Sequence changes in a nanobody designed against a Burkholderiales helix-turn-helix protein

The target is a helix-turn-helix protein from Burkholderiales.

Target sequence: MLLNFTITPTRLIDLAKYKSGMELQEMAQELGYDKTRITKLKNGKCALTPTEVKYYADKAGLPFEQTICELELWKNPAAAKVWGVELSAANP

Starting nanobody, numbered sequentially along the chain: EVQLVESGGGLVQAGESLRLSCAASGSLARYSDVGWYRQPPGKQREGVAAIMSDGILYYAESVKGRFAISKANAKNTVYLQMNSLRPEDTAVYYCKVSLNDKGYWGQGTQVTVSS

In silico complex, binder last:
């Protein structure tokens, strides 16, 4: 199974911004986050909770199940061998 | 402070092409994202194409392969080349940029595609 792009938290959030027309601060406010979480999200190194992944994936028009699996592979690339999947570095 | 002026809209026949332009005040390098959105008649505004902060291009599935977004930093202008236009592409098209976590929108340009 080939995935067509490498998803990261930053890329998912950027897709959500593009698709919805919302800024990060607006989306974070809908999720009820404080200034500290918003700062962490802007740094791009923040792991997303499953609730956040669902929210941003819906905004981005991406399937939740595939997206959360791709983010897990971003965090832990060794899981790809165990799962029997291949990663693609191709941009969308 | 941030001013965006769209141009290039109009009435065309299905299958024809249009090129939209969005002239931005100041340098495009200031903006983290630039993009085009459209609002079809009676529908909500939707994303069409974007150049994201990492330089990656995104397109709505319905326009992929037909539309191309680009920018000319020397001219502070964002473009949308729209080829093989269809009646369902009829909409008001808006340019949007992001600066300091705020989105700025142009006034829009009408594109009408007749069959």
């Amino acid at each position: 199974m080939l995935l067509n792009f490498t998803i990261t938290p930053t890329r998912l959030i950027d897709l959500a911004k593009y698709k919805s027309g919302m800024e990060l601060q607006e989306m974070a406010q809908e999720l009820g986050y404080d200034k500290t979480r918003i700062t962490k999200l802007k740094n791009g190194k923040c792991a997303l909770t499953p609730t956040e992944v669902k929210y941003y994936a819906d905004k981005a028009g991406l399937p939740f199940e595939q997206t959360i699996c791709e983010l897990e592979l971003w965090k832990n690339p060794a899981a790809a061998k165990v799962w029997g999947v291949e990663l693609s570095a191709a941009n969308p | 402070e941030v001013q965006l002026v769209e141009s290039g809209g109009g009435l065309v026949q299905a299958g024809e092409s249009l090129r939209l332009s969005c002239a931005a005040s100041g340098s495009l390098a200031r903006y983290s994202d630039v993009g085009w959105y459209r609002q079809p008649p009676g529908k909500q505004r939707e994303g069409v194409a974007a150049i994201m902060s990492d330089g990656i291009l995104y397109y709505a599935e319905s326009v992929k392969g037909r539309f191309a977004i680009s920018k000319a930093n020397a001219k502070n202008t964002v473009y949308l080349q729209m080829n093989s236009l269809r009646p369902e592409d009829t909409a008001v098209y808006y340019c949007k940029v992001s600066l300091n976590d705020k989105g700025y929108w142009g006034q829009g340009t009408q594109v009408t595609v007749s069959s």

All structures and outcomes described here are computed, and none comes from a binding measurement.

Trial 1 applies D54Q/Y59Q/D101K to the starting binder, the initial reference. D54 in CDR2 lies near the like-charged target D14, Y59 grazes target Y18, and D101 in CDR3 forms a salt bridge with target K42. Predicted binding is about the same, and the reference stays. Neither glutamine makes a steady contact, while K101 rests against target Q25. Relief of one repulsion may offset the lost salt bridge.

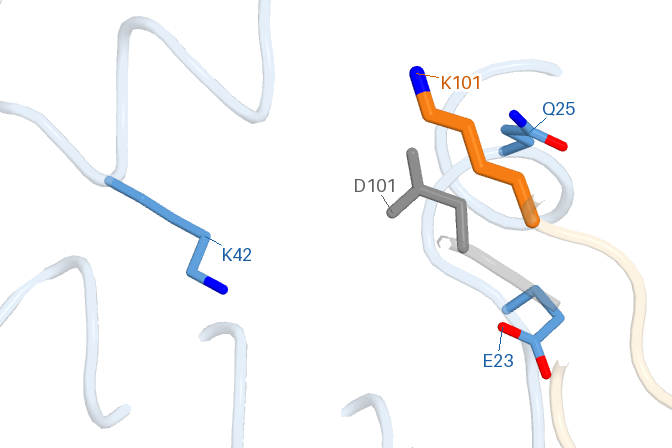
D101K near target E23, Q25 and K42, with the old side chain gray, the new one orange and target residues blue. Each close-up shows one of several predicted models, with close polar atoms joined by dashes; the text counts only contacts that most of the models share.

Trial 2 introduces Y58N/K96Y/S98I. Y58 in CDR2 lies against target L15 and Y18. In CDR3, K96 bonds to the target's G21 backbone and pairs with its E23, which also hydrogen-bonds to binder S98. Computed affinity turns out lower, and the changes are dropped. The variant cannot be placed reliably, perhaps because it gives up an aromatic contact and both partners of E23.

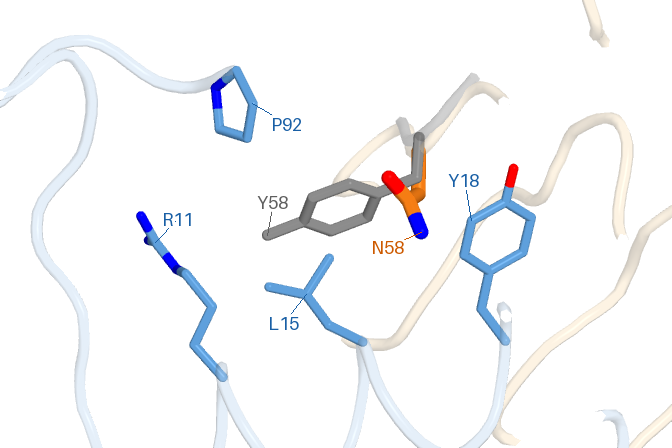
Y58N, overlaid on the reference pose, near target R11, L15 and Y18.

Trial 3 tests D33E/M52S/Y58F. D33 in CDR1 pairs with target K17, M52 in CDR2 contacts target D14 and L15, and Y58 covers target L15 and Y18. The variant roughly keeps its predicted affinity and is not adopted. E33 retains the salt bridge, S52 only brushes target Y18, and F58 adds a contact with target D14, possibly compensating for the missing methionine.

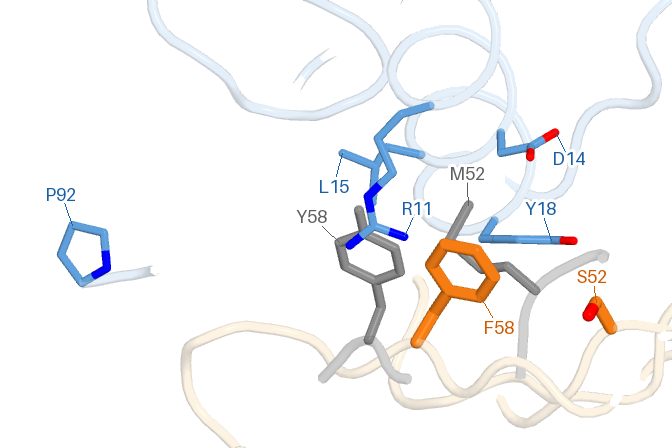
Y58F and M52S beside target D14, L15 and Y18.

In trial 4, Y58R/D101Y replaces the binder's ring against target L15 and Y18 and its acid opposite target K42. The pair is likely a setback in the prediction and is discarded. No dependable binding geometry emerges. Arginine may be a poor partner for this largely nonpolar helical patch, though the change at 101 could also contribute.

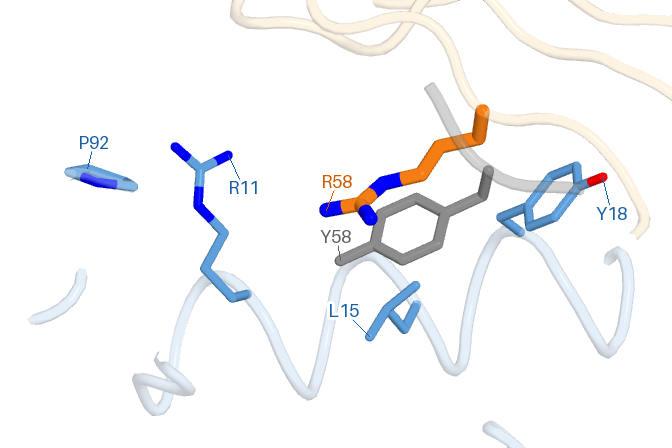
Y58R beside target R11, L15 and Y18.

Trial 5 makes M52F/L57I/K102R. M52 contacts target D14 and L15, L57 has no stable partner, and K102 in CDR3 grazes target E23. Relative to the reference, the set seems to favor the modelled complex, and it becomes the new reference. The three positions keep much the same contacts, but binder S53 now hydrogen-bonds to target D14, D54 pairs with target R11, and I56 reaches target F5. The gain may come from a better-seated CDR2.

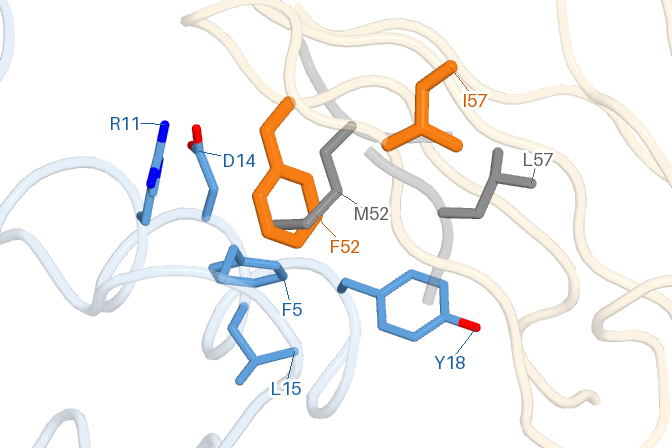
M52F and L57I near target F5, R11, D14 and L15.

Trial 6 applies S32D/F52Y. S32 in CDR1 lightly touches target K17, and F52 sits against target D14 and L15. The pair is predicted to be detrimental to binding and is not kept. The variant's position is uncertain. Burying a hydroxyl near target L15, or adding an acid next to binder D33, could be costly.

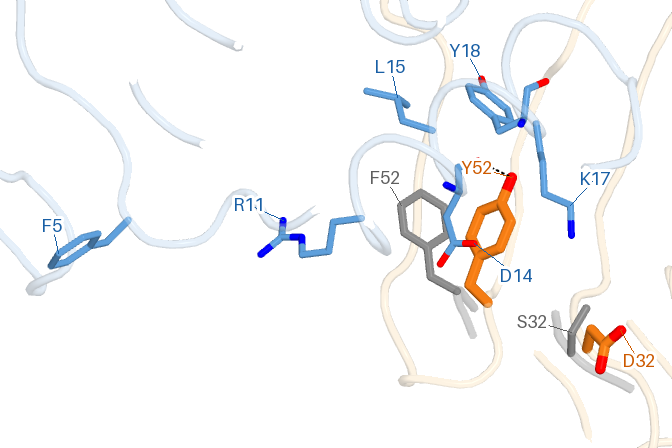
F52Y and S32D near target D14, L15 and K17.

Trial 7 introduces D33R/I56L. D33 pairs with target K17 while lying near target D14, and I56 in CDR2 contacts target F5 and R11. The variant is predicted to bind far more weakly than the reference and is set aside. It lacks a reliable pose. The charge reversal is the likelier cause, since it would turn attraction to K17 into repulsion.

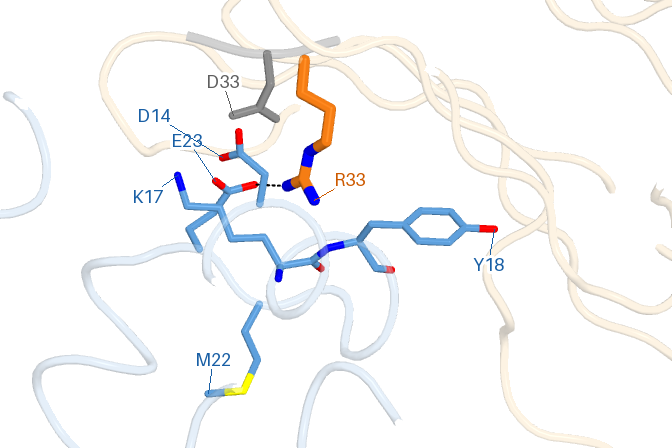
D33R among target D14, K17 and E23.

Trial 8 tests Y58I/S98A/D101Q. Y58 now spans target F5, L15, Y18 and K19, S98 hydrogen-bonds to target E23, and D101 touches target Q25 and pairs with K42. Computed affinity turns out much lower, so the reference stands. With no trustworthy complex to inspect, one plausible explanation is that isoleucine cannot cover the ring's broad footprint while two polar interactions are also lost.

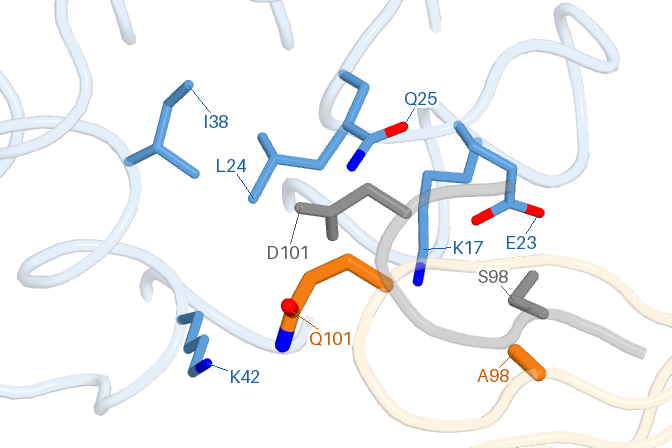
D101Q and S98A near target E23, Q25 and K42.

Trial 9 makes F52M/Y58F/G103Y. F52 and Y58 share the target surface around L15, and G103 in CDR3 just reaches target E23. The variant loses much of its predicted affinity and is dropped. Its placement is unresolved. Because M52 and F58 have each been accommodated before, suspicion falls on replacing a flexible glycine with a bulky ring.

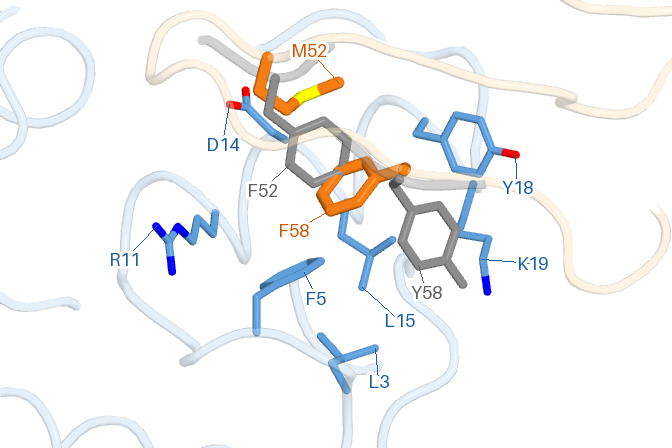
Y58F and F52M, overlaid on the reference pose, near target F5, D14, L15 and Y18.

In trial 10, F52K/D54Q/S98Y alters the binder's contact with target D14 and L15, its salt bridge with target R11, and its hydrogen bond to target E23. The prediction makes this a probable major setback, and it is discarded. No clear pose forms. D54Q now removes a salt bridge it did not remove in trial 1, and tyrosine may crowd position 98.

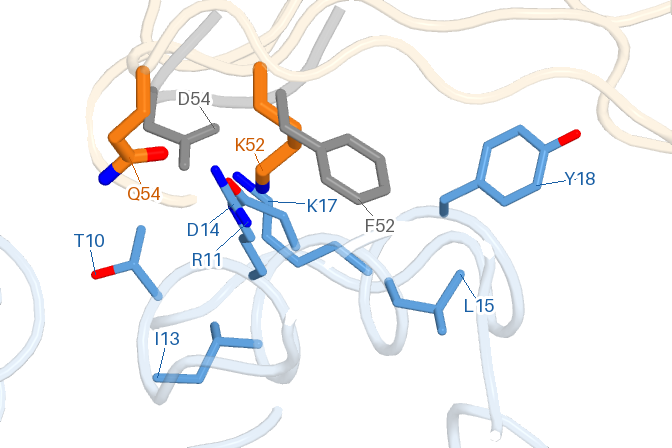
F52K and D54Q, overlaid on the reference pose, near target R11, D14 and L15.

Trial 11 applies S98T/D101E/R102L to CDR3. S98 bonds to target E23, D101 engages target Q25 and K42, and R102 grazes target E23. The set seems to leave modelled complex formation largely unaffected, and the reference stays. T98 hydrogen-bonds to target K17 instead, E101 loses the salt bridge, and L102 has no steady partner. New contacts from binder D33, Y37 and F52 to target Y18 may compensate.

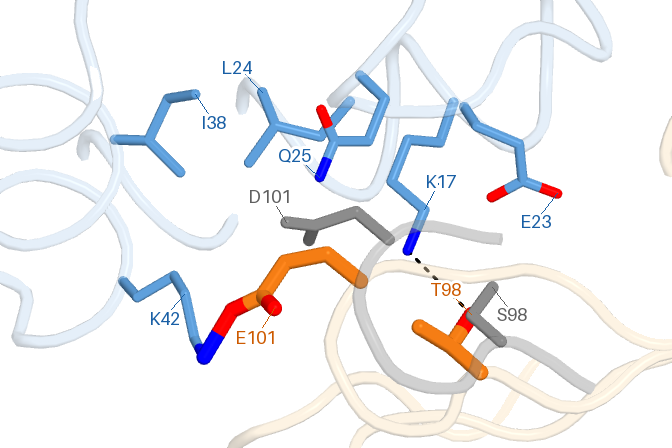
D101E and S98T near target K17, E23, Q25 and K42.

Trial 12 introduces D33E/D54Q/R102Q. D33 and D54 form salt bridges with target K17 and R11, respectively, and R102 skims target E23. The set is predicted to be strongly detrimental to binding and is not kept. The variant does not settle convincingly on the target. D33E and D54Q each appeared in a neutral trial, so the loss may reflect their combination or this reference's reliance on the R11 pairing.

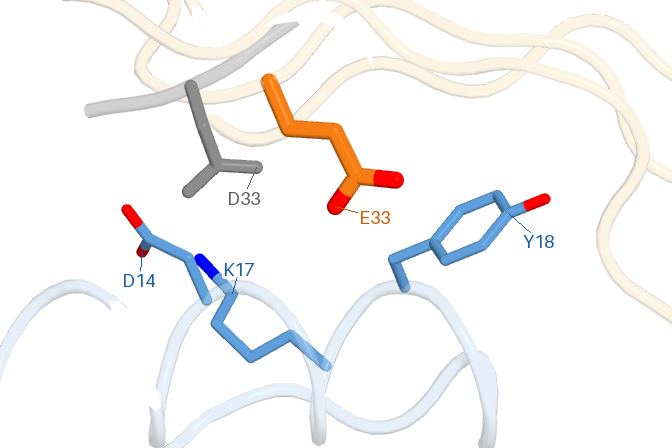
D33E beside target D14, K17 and Y18.

Trial 13 tests F52M/S98R/D101G. F52 contacts target D14 and L15, while S98 and D101 hold target E23 and K42. The variant is a much weaker predicted binder and is set aside. Its geometry is poorly defined. Although arginine could in principle pair with E23, it may be too long here and repelled by target K17, while glycine offers K42 no side chain.

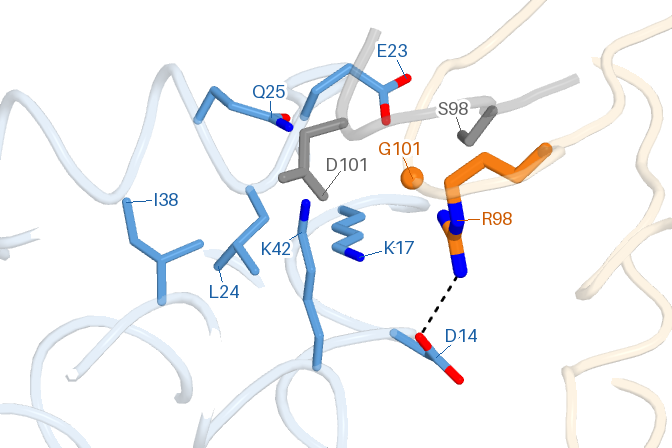
S98R and D101G near target K17, E23 and K42.

Trial 14 makes D33R/D101Y, replacing the binder acids that pair with target K17 and K42. Computed affinity turns out far lower, and the reference is retained. No credible pose results. The likely cause is that both lysines lose their counter-charges and K17 faces a positive side chain.

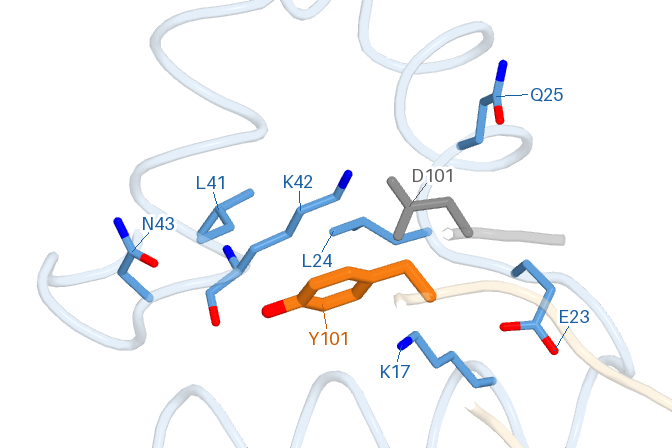
D101Y near target Q25, L41 and K42.

Trial 15 applies A50M/F52M/S98A. A50 in CDR2 touches target Y18, F52 contacts target D14 and L15, and S98 bonds to target E23. The variant gains predicted affinity and becomes the reference. M50 lies against Y18, M52 against D14 and K17, and A98 against E23, while binder D101 also reaches target L24. Methionine may fill the space beside Y18 better than alanine, although its effect is not isolated. F52M and S98A both appeared in losing sets, so their effects may depend on context.

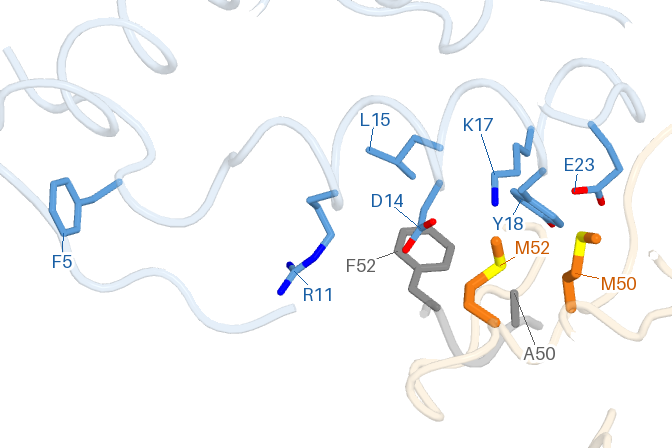
F52M and A50M near target D14, K17 and Y18.

Trial 16 introduces D33E/A98D/D101Y. D33 pairs with target K17, and both D33 and A98 touch target E23. D101 contacts target L24, bonds backbone to backbone with Q25, and pairs with K42. The set is likely a large setback in the prediction and is dropped. The pose is unreliable. An acid at 98 would probably repel E23, and tyrosine cannot keep the K42 salt bridge.

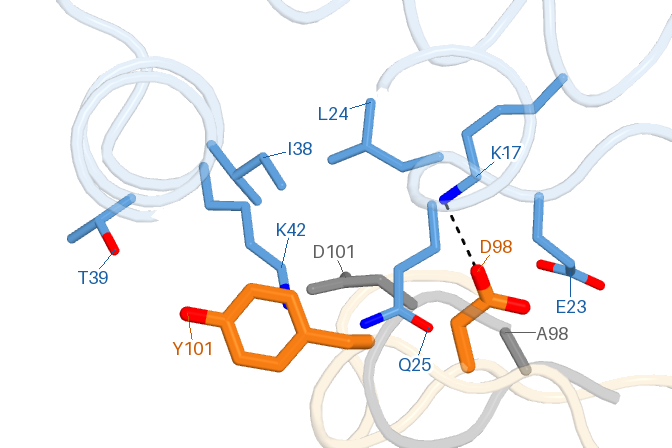
D101Y and A98D near target E23, Q25 and K42.

Trial 17 tests D54G/Y58F. In this reference D54 no longer pairs with target R11 and lies near target D14, while Y58 covers target D14, L15 and Y18. The pair seems to favor the modelled complex and becomes the reference. G54 has no steady contact, and F58 keeps the same three partners. Removing repulsion between two acids may explain the gain, though loss of the hydroxyl could also matter.

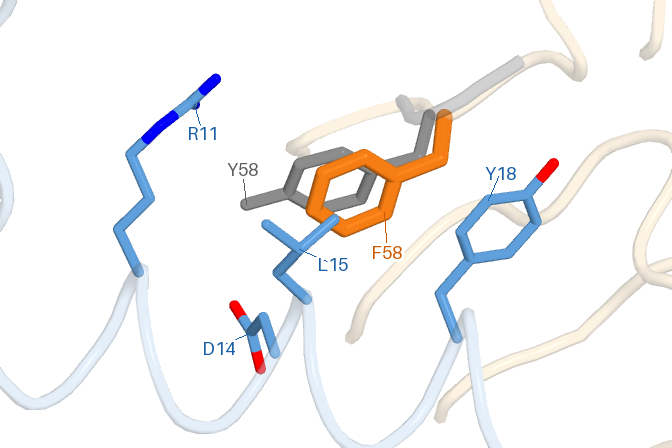
Y58F against target D14, L15 and Y18.

Trial 18 makes M50F/K96Y/G103Y. M50 rests on target Y18, K96 holds the target's G21 backbone and E23, and G103 grazes target E23 and E26. The set is predicted to be highly detrimental to binding and is discarded. The variant cannot be positioned with confidence. Three added rings may crowd the interface, and tyrosine cannot supply lysine's charge.

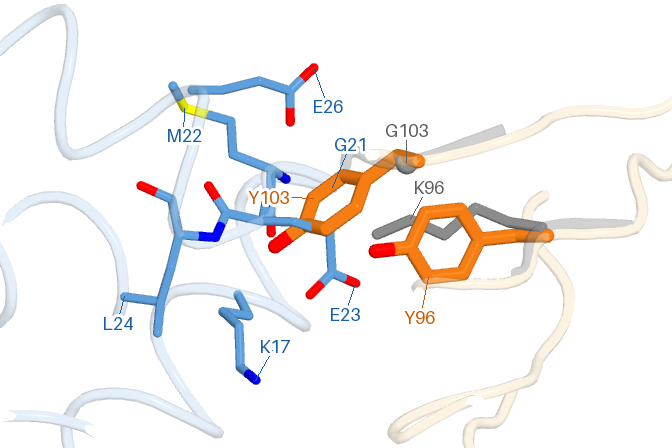
K96Y and G103Y, overlaid on the reference pose, near target G21, E23 and E26.

The best design comes from trial 17 and carries A50M/D54G/L57I/Y58F/S98A/K102R, with position 52 restored to methionine. It is predicted to bind far better than the start, although its interface is modelled with only moderate confidence.

Final sequence: EVQLVESGGGLVQAGESLRLSCAASGSLARYSDVGWYRQPPGKQREGVAMIMSGGIIFYAESVKGRFAISKANAKNTVYLQMNSLRPEDTAVYYCKVALNDRGYWGQGTQVTVSS

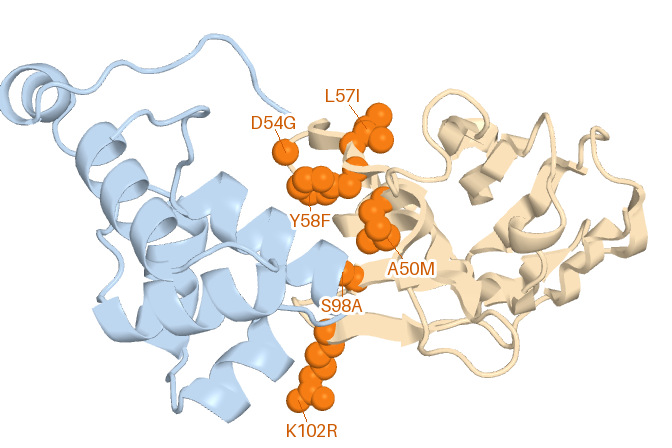
The final complex, with the target pale blue, the binder pale orange and side chains that differ from the start as orange spheres.

The predictions favor a binder that covers the target's D14, L15 and Y18 with nonpolar side chains: an aromatic ring at 58, methionine at 50, and methionine or phenylalanine at 52. Binder framework residues Y37, G47 and A60 add hydrogen bonds to target Y18. Around this patch, they favor an acid at 33 for target K17, lysine at 96 for target G21 and E23, and a small uncharged residue at 98. Aspartate at 101 suits target K42, although that salt bridge is dispensable in some combinations. An acid at 54 appears useful only when it reaches target R11, and otherwise risks repulsion from D14.

The predictions disfavor sets containing arginine at 33, a nonaromatic residue at 58, a bulky or charged residue at 98, or tyrosine at 96, 101 or 103. Because every trial combines changes, these preferences for individual positions remain inferences.